The target was a ParE-like toxin domain protein from Dyadobacter, of the type II bacterial toxin-antitoxin class, and the sequence used may be just one domain of it. The site lay near its N-terminus, across a strand, the helices that follow it and a short loop between those helices.

Target sequence: MRYKVIVTSKVLKYIKKLSARDYKIVANALEGLAADPYAGDVKKMKAYDHTFRKRAGNYRIIYEINGDILLVDVLDIGDRKNIYE

Starting nanobody (VHH): QVQLQESGGGLVQPGGSLRLSCAASGFTFSDYDMSWVRQAPGEGREWVSYIIDPYNITYYADSVKGRFTIARDNVKNTLYLLMDSLKSDDTAVYYCARNSEDTLVFGGTDGLDVWGQGTQVTVSS

Here is the predicted structure of the unmutated complex.
Amino acid sequence: MRYKVIVTSKVLKYIKKLSARDYKIVANALEGLAADPYAGDVKKMKAYDHTFRKRAGNYRIIYEINGDILLVDVLDIGDRKNIYE
Amino acid sequence: QVQLQESGGGLVQPGGSLRLSCAASGFTFSDYDMSWVRQAPGEGREWVSYIIDPYNITYYADSVKGRFTIARDNVKNTLYLLMDSLKSDDTAVYYCARNSEDTLVFGGTDGLDVWGQGTQVTVSS
């Protein structure tokens, strides 16, 4: 069962500036959310309903899952030194 | 004007191969992520493959993984879909499409802002 994963302008601009290695790691993690947004190094963020954090190398991807319509909204991304955890 | 024009479709036997081409004009081709999408008779549009700028990272629908290859030539402003091991289920109109610069959507077609006219691929014995 596949989810529709939406990466918005803010997140897209951030990842497009990464090095080739980091971009591939992050892009693969984002595409992987379509296959299973719960798989991998994922934690639910206790402060928010339906919001999750997935680790991808040195980066953290923050996203919201709407299971009723099989939708993942990617909300934010950042290096671990600059965000979340 | 911004245009995408597909070619290379046709009739092929199961197990056969085709190469689809998509000529792009009216925009800076190398700046955009590109996709192939297909539509079988009586069905909705199904994404087939993405190729994502700047490092040409490729993704495929499970139904075509291992059989289809997306490629681009930024000198010729051309997107390709190399289709091997074709099955009757691959019969469809194949569209070249450009991803908008504002959004990337995996698993769907919502982020695609420019579409070609399509090229028919028919796989039949």
């Amino acid at each position: 069962m596949r989810y529709k994963v939406i990466v918005t302008s803010k997140v897209l601009k951030y990842i497009k500036k990464l090095s080739a290695r980091d971009y591939k790691i992050v892009a693969n993690a984002l595409e992987g959310l379509a296959a299973d947004p719960y798989a991998g190094d994922v934690k639910k963020m206790k402060a928010y309903d339906h919001t999750f954090r997935k680790r991808a190398g040195n980066y953290r991807i923050i996203y919201e899952i709407n299971g009723d319509i099989l939708l993942v909204d990617v909300l934010d991304i950042g290096d671990r030194k600059n965000i979340y955890e | 004007q911004v245009q995408l024009q597909e070619s290379g479709g046709g009739l092929v036997q199961p197990g056969g191969s085709l190469r689809l081409s998509c000529a792009a004009s009216g925009f800076t081709f190398s700046d955009y992520d590109m996709s192939w999408v297909r539509q079988a008779p009586g069905e909705g549009r199904e994404w087939v493959s993405y190729i994502i700028d700047p490092y040409n990272i490729t993704y495929y629908a499970d139904s075509v993984k291992g059989r289809f290859t997306i490629a681009r030539d930024n000198v010729k402003n051309t997107l390709y879909l190399l289709m091997d091991s074709l099955k009757s289920d691959d019969t469809a109109v194949y569209y070249c499409a450009r991803n908008s610069e504002d959004t990337l959507v995996f698993g769907g077609t919502d982020g695609l802002d420019v579409w070609g006219q399509g090229t028919q691929v028919t796989v039949s014995s």

Numbering runs sequentially along each chain and follows no antibody scheme. All the structures and every shift in binding described here came from computation, with nothing measured at the bench.

In the starting model, the nanobody's CDR3 ran alongside the target strand, with Asp102, Leu104 and Phe106 making backbone-to-backbone hydrogen bonds to target Ser9, Val7 and Val5, respectively. CDR2 covered the loop and the helix around target Tyr23, while Asp33 in CDR1 formed a salt bridge with target Lys16. Each round was built on, and compared with, the best design up to that point, which I call the baseline.

Round 1 made the replacement p.Val105Met in CDR3, and predicted binding was much weaker. Val105 had rested against target Lys4, between residues that paired with the target strand. The methionine variant could not be placed reliably, so it offered no new contacts to inspect. Valine is beta-branched and suits an extended backbone, and a longer, more flexible side chain may have supported that shape less well. Val105 stayed.

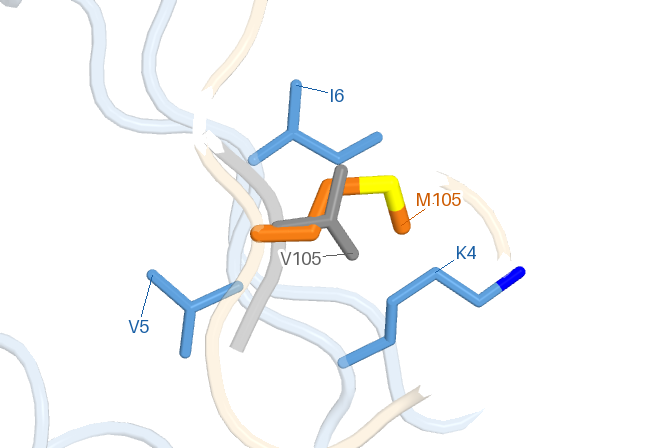
The p.Val105Met replacement, with the old side chain in gray, the new one in orange, and target Lys4, Val5 and Ile6 in blue. Dashes in these pictures mark polar contacts in a single prediction; the text follows the consensus of the predictions, so the two can differ.

Round 2 tried p.Tyr55His in CDR2, which was predicted to weaken binding. Tyr55 had hydrogen-bonded to the backbone of target Leu18 and Ala20 while lying against Ser19, Ala20 and Tyr23. No dependable arrangement emerged for the variant. Histidine is also aromatic and polar, but it is shorter and probably could not both cover that surface and reach the loop backbone. The baseline was unchanged.

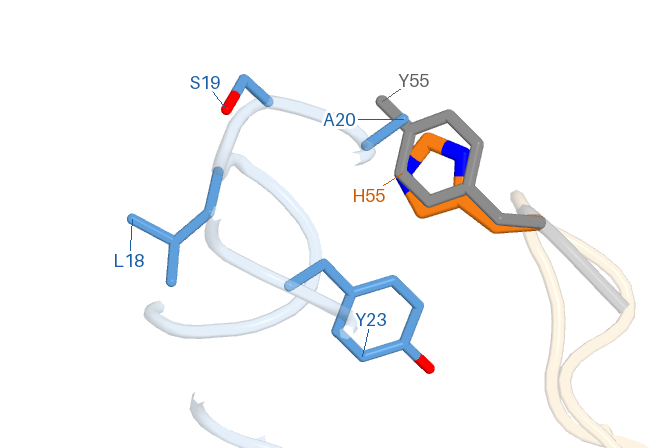
Binder position 55 with p.Tyr55His, beside target Leu18, Ser19, Ala20 and Tyr23.

In round 3, p.Tyr55Lys was strongly disfavored by the calculation. Again the model gave no trustworthy complex. Lysine can donate hydrogen bonds, but it has no flat ring to lay against target Ala20 and Tyr23, and its charge is costly to shield from water. Either drawback could explain why it was a poor substitute for the tyrosine, which was retained.

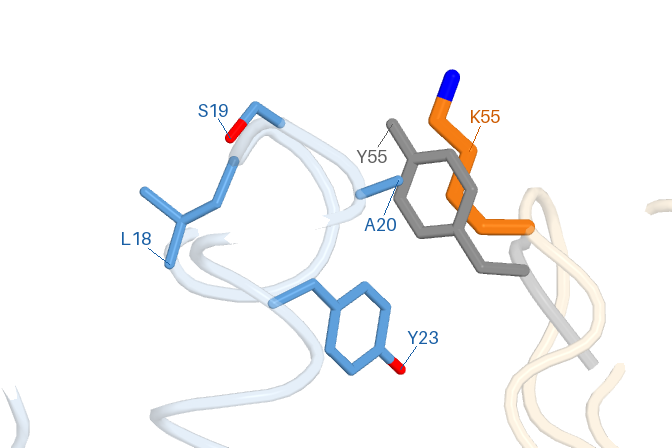
Target Leu18, Ser19, Ala20 and Tyr23 around the binder's p.Tyr55Lys replacement.

Round 4 combined p.Ile57Val in CDR2 with p.Phe106Leu in CDR3, and predicted binding was stronger. Ile57 had touched target Tyr23 and Lys24, whereas Val57 kept only Tyr23. Leu106 preserved the backbone pairing with target Val5 and the hydrophobic contact with Val5 and Leu30, but gave up the phenylalanine's contact with Val7 and Glu31.

Elsewhere, binder Trp47 and Tyr59 settled against target Met1, and binder Asp62 hydrogen-bonded to its backbone. Binder Ile52 eased away from target Tyr23, and Tyr59 lost its hydrogen bonds to target Asn28. Smaller side chains may have made room for the target's N-terminus, although this round alone could not separate their effects. Both replacements entered the baseline.

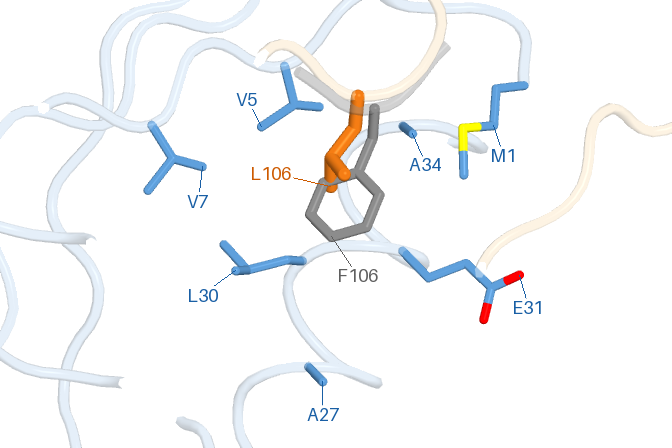
The p.Phe106Leu replacement among target residues including Met1, Val5, Val7, Leu30 and Glu31.

Round 5 applied p.Leu106Phe, a reversal that was predicted to weaken binding. The restored ring regained target Val7 and Glu31, and the earlier contacts of binder Ile52 with Tyr23 and binder Tyr59 with Asn28 returned. However, Trp47 and Tyr59 came off target Met1, and Pro54 came off target Lys16. Because Val57 was present on both sides of the comparison, this isolated a preference for leucine at 106, plausibly because the bulkier ring competed with Met1 for space. Leu106 was kept.

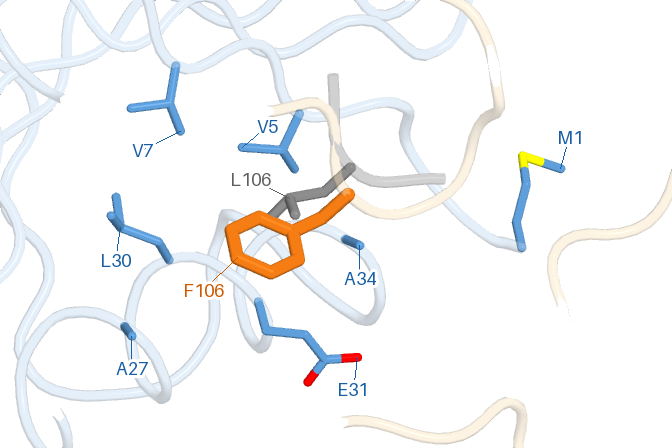
A view of p.Leu106Phe with target Met1, Val5, Val7, Leu30 and Glu31 among the residues drawn.

Round 6 paired p.Tyr55Lys with p.Tyr59Trp, both in CDR2, and predicted binding was far weaker. Tyr59 had lain against target Met1, Ala27 and Glu31 and hydrogen-bonded to the Ala27 backbone, while Tyr55 held the loop. The variant found no convincing position on the target. Since lysine at 55 had already been heavily disfavored alone, little could be concluded about tryptophan at 59. Neither was carried forward.

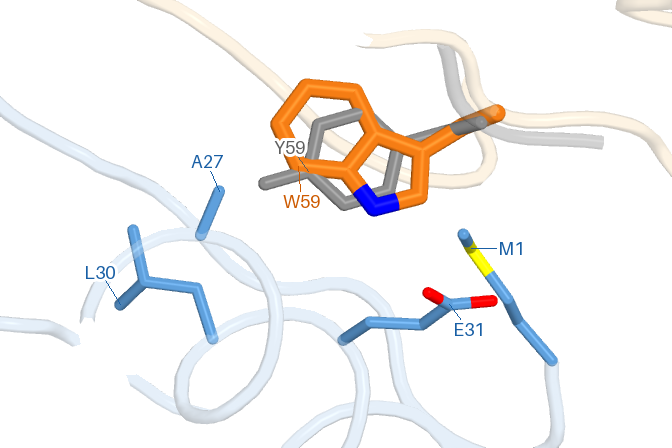
The p.Tyr59Trp replacement next to target Met1, Ala27, Leu30 and Glu31.

Round 7 introduced p.Asp102Gly and p.Leu104Pro into CDR3, a pair that the calculation strongly disfavored. The original residues had paired with the backbone of target Ser9 and Val7, and Leu104 also leaned on target Leu12. Proline lacks the amide hydrogen used in strand pairing, and glycine makes a chain more flexible, so either might have disrupted this edge. With no reliable structure for the variant, that remained an inference, and the baseline stood.

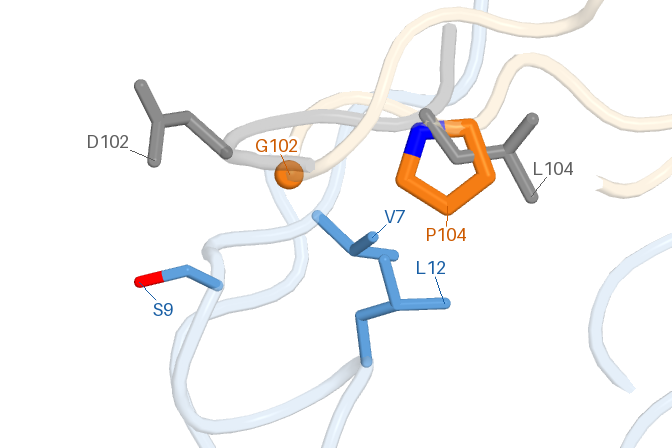
Binder replacements p.Asp102Gly and p.Leu104Pro opposite target Val7, Ser9 and Leu12.

With p.Tyr59Phe in round 8, predicted binding was essentially unchanged. Phe59 sat against target Met1, Ala27 and Glu31 just as the tyrosine had, but without a hydroxyl it lost the hydrogen bond to the Ala27 backbone. This suggested that the ring did most of the work, perhaps because the hydrogen bond only repaid the cost of displacing water. The baseline kept Tyr59.

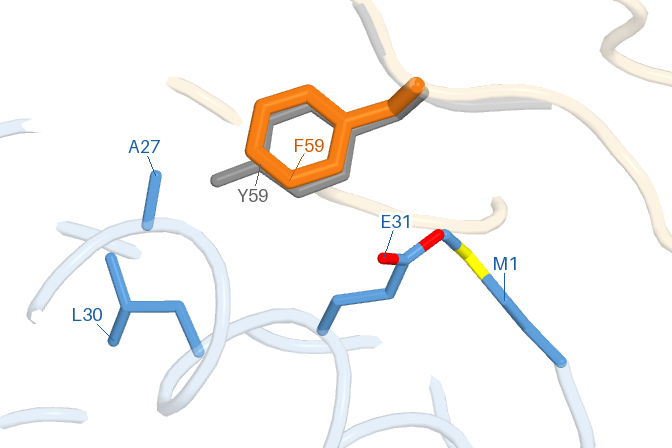
Target Met1, Ala27, Leu30 and Glu31 surrounding the binder's p.Tyr59Phe replacement.

Round 9 brought p.Asp53His and p.Asn56Asp into CDR2, and together they were predicted to strengthen binding. Asp53 had used its backbone to hydrogen-bond with target Lys16 and Tyr23. His53 instead lay against Lys16 and hydrogen-bonded to it through its side chain, while binder Pro54 lost contact with Tyr23. Position 56 made no lasting contact as either asparagine or aspartate.

The histidine was the more visible change, but Asp56 could have influenced the loop's shape or preserved its negative charge near a lysine-rich surface. The credit therefore belonged to the pair, and both joined the baseline.

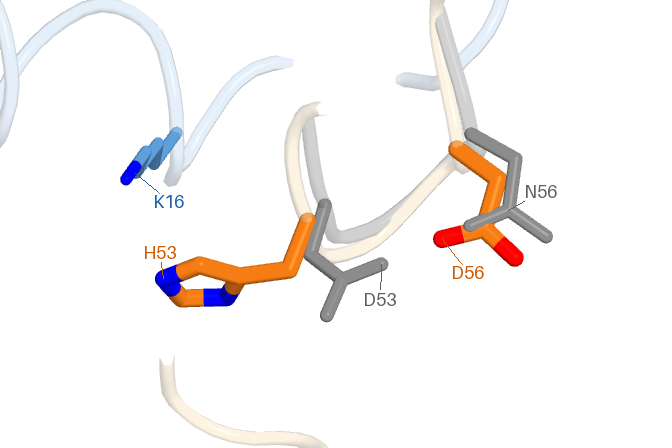
The p.Asp53His and p.Asn56Asp replacements, shown with target Lys16.

Round 10 tested p.Leu106Asp, and predicted binding became much weaker. Leu106 had nestled against target Val5 and Leu30 while pairing with the Val5 backbone, and the aspartate variant had no well-defined binding mode. Aspartate branches much as leucine does, so the likely problem was chemistry: a carboxylate would have to shed water with only hydrocarbon to replace it. Leucine remained.

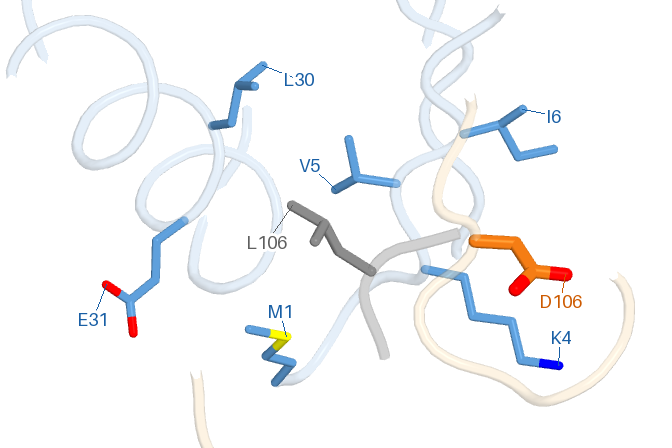
The p.Leu106Asp variant laid onto the earlier design's pose, with target Met1, Lys4, Val5, Ile6, Leu30 and Glu31.

In round 11, p.Asp33Ser in CDR1 came with p.Tyr55Lys in CDR2, and the calculation disfavored the combination by a wide margin. Serine could not reproduce the salt bridge from Asp33 to target Lys16, and lysine again removed the ring that covered the target loop. The resulting complex was too uncertain to read. Lys55 could have accounted for the result alone, so the value of the salt bridge stayed unresolved. Both replacements were dropped.

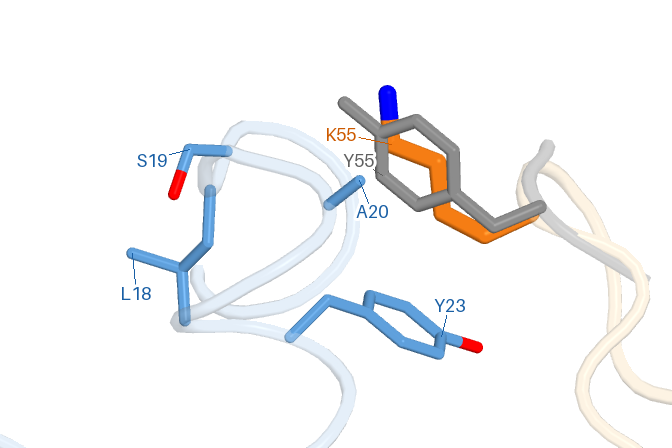
A close view of p.Tyr55Lys near target Leu18, Ser19, Ala20 and Tyr23.

Round 12 made p.Tyr55Ala, which was predicted to weaken binding greatly. Alanine removed both the ring and the hydroxyl that had engaged target Leu18 through Ala20 and Tyr23, and the variant could not be positioned with confidence. As alanine is neutral, unwanted charge could not be the whole explanation at this position. Histidine, lysine and alanine together pointed to a need for tyrosine's shape and reach, with the other aromatic residue costing least. Tyr55 stayed in place.

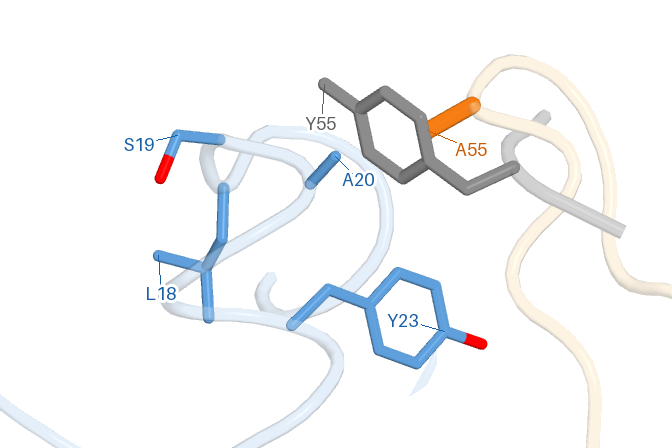
The p.Tyr55Ala replacement facing target Leu18, Ser19, Ala20 and Tyr23.

Round 13 changed adjacent CDR2 residues with p.Ile52Phe and p.His53Pro, and predicted binding was far weaker. Ile52 had only grazed target Lys16 and Tyr23, whereas His53 had rested on Lys16 and hydrogen-bonded to it. No credible complex was obtained. Proline would remove that side-chain bond and constrain the loop, and phenylalanine might have crowded its neighbors, but their effects could not be told apart. Neither was adopted.

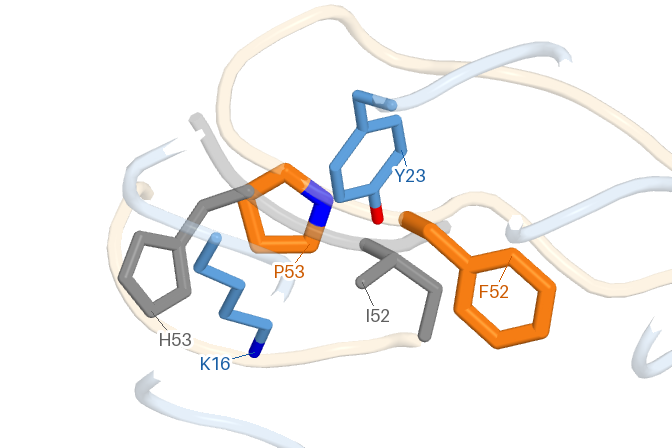
Binder replacements p.Ile52Phe and p.His53Pro alongside target Lys16 and Tyr23.

Round 14 put p.Thr103Tyr and p.Leu104Asn into CDR3 and was heavily disfavored by the calculation. Thr103 had made only glancing contact with target Ile6, Val7 and Leu12, while Leu104 had paired with the Val7 backbone and pressed against Leu12. The variant's placement was unreliable. A polar asparagine probably suited Leu12 poorly, though the bulky tyrosine might also have disturbed the strand. The baseline did not move.

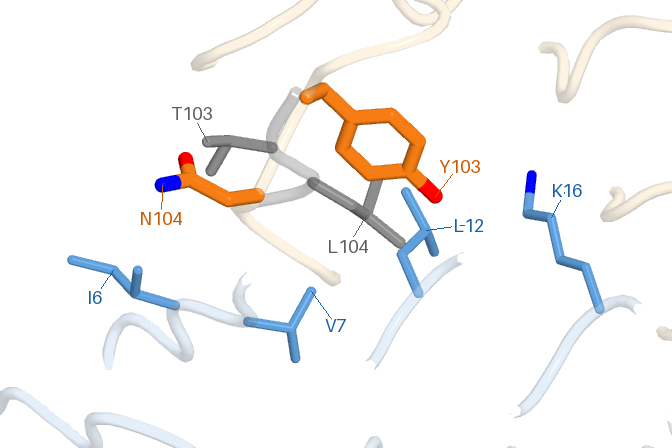
The p.Thr103Tyr and p.Leu104Asn replacements with target Ile6, Val7, Leu12 and Lys16.

In round 15, p.Ile52Leu in CDR2 was favored by the calculation. Like isoleucine, leucine merely brushed target Lys16 and Tyr23. Nearby, binder His53 switched from a side-chain to a backbone hydrogen bond with Lys16, and Pro54 stopped touching that lysine. These contacts did not clearly explain the gain, although moving the side chain's branch point may have let the loop sit more comfortably. Leu52 became part of the baseline.

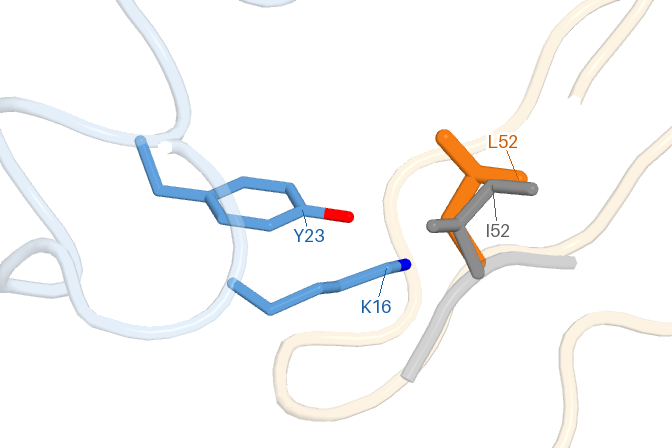
Target Lys16 and Tyr23 beside the binder's p.Ile52Leu replacement.

Round 16 combined p.Glu101Lys and p.Gly108Thr in CDR3, and predicted binding was weaker. Position 101 skimmed target Leu12 before and after, while Thr108 made fuller contact with target Lys4 than glycine had. Binder Tyr50 gained a hydrogen bond to target Glu31, and Tyr59 bonded to target Asn28 again, but Trp47, Tyr59 and Asp62 all lost their hold on target Met1. That exchange resembled round 5 and may have been the cost, although added positive charge could also have suited this basic target poorly. The pair was not kept.

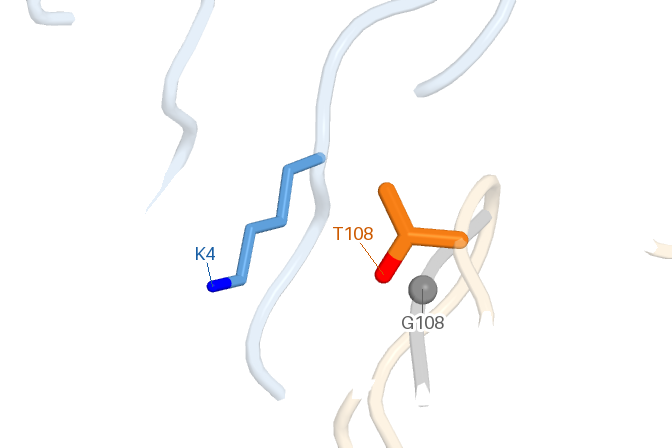
The p.Gly108Thr replacement, drawn with target Lys4.

The best design overall was the baseline from round 15, carrying p.Ile52Leu, p.Asp53His, p.Asn56Asp, p.Ile57Val and p.Phe106Leu. Its predicted binding was much stronger than that of the starting nanobody, with moderate confidence in the modelled interface.

Final sequence: QVQLQESGGGLVQPGGSLRLSCAASGFTFSDYDMSWVRQAPGEGREWVSYILHPYDVTYYADSVKGRFTIARDNVKNTLYLLMDSLKSDDTAVYYCARNSEDTLVLGGTDGLDVWGQGTQVTVSS

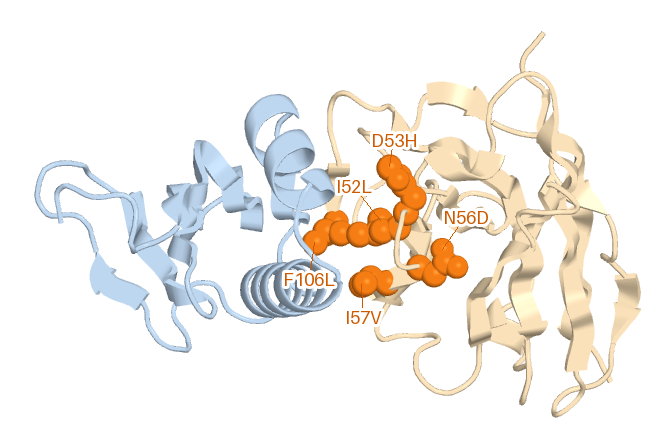
The whole final complex, with the target in pale blue, the binder in pale orange and the side chains that differ from the start as orange spheres.

For this target, the predictions favored an extended CDR3 whose backbone at 102, 104 and 106 paired with target Ser9, Val7 and Val5. They preferred valine to methionine at 105, and leucine to phenylalanine or aspartate at 106, against target Val5 and Leu30. Hydrophobic Leu104 also appeared well suited, though it was only ever changed alongside another residue.

In CDR2, they favored tyrosine at 55 for the target loop and leucine at 52, and accepted either tyrosine or phenylalanine at 59. His53, Asp56 and Val57 were supported only as members of pairs. The best model also held target Met1 with binder Trp47, Tyr59, Asp62 and Leu106, and had salt bridges from Asp33 to target Lys16 and from framework Lys65 to target Glu31.

The clearest things to avoid, by these calculations, were replacing Tyr55, putting methionine at 105 and placing an acidic group at 106. Combinations that introduced proline at 53 or 104, made 104 polar or released target Met1 were disfavored as well.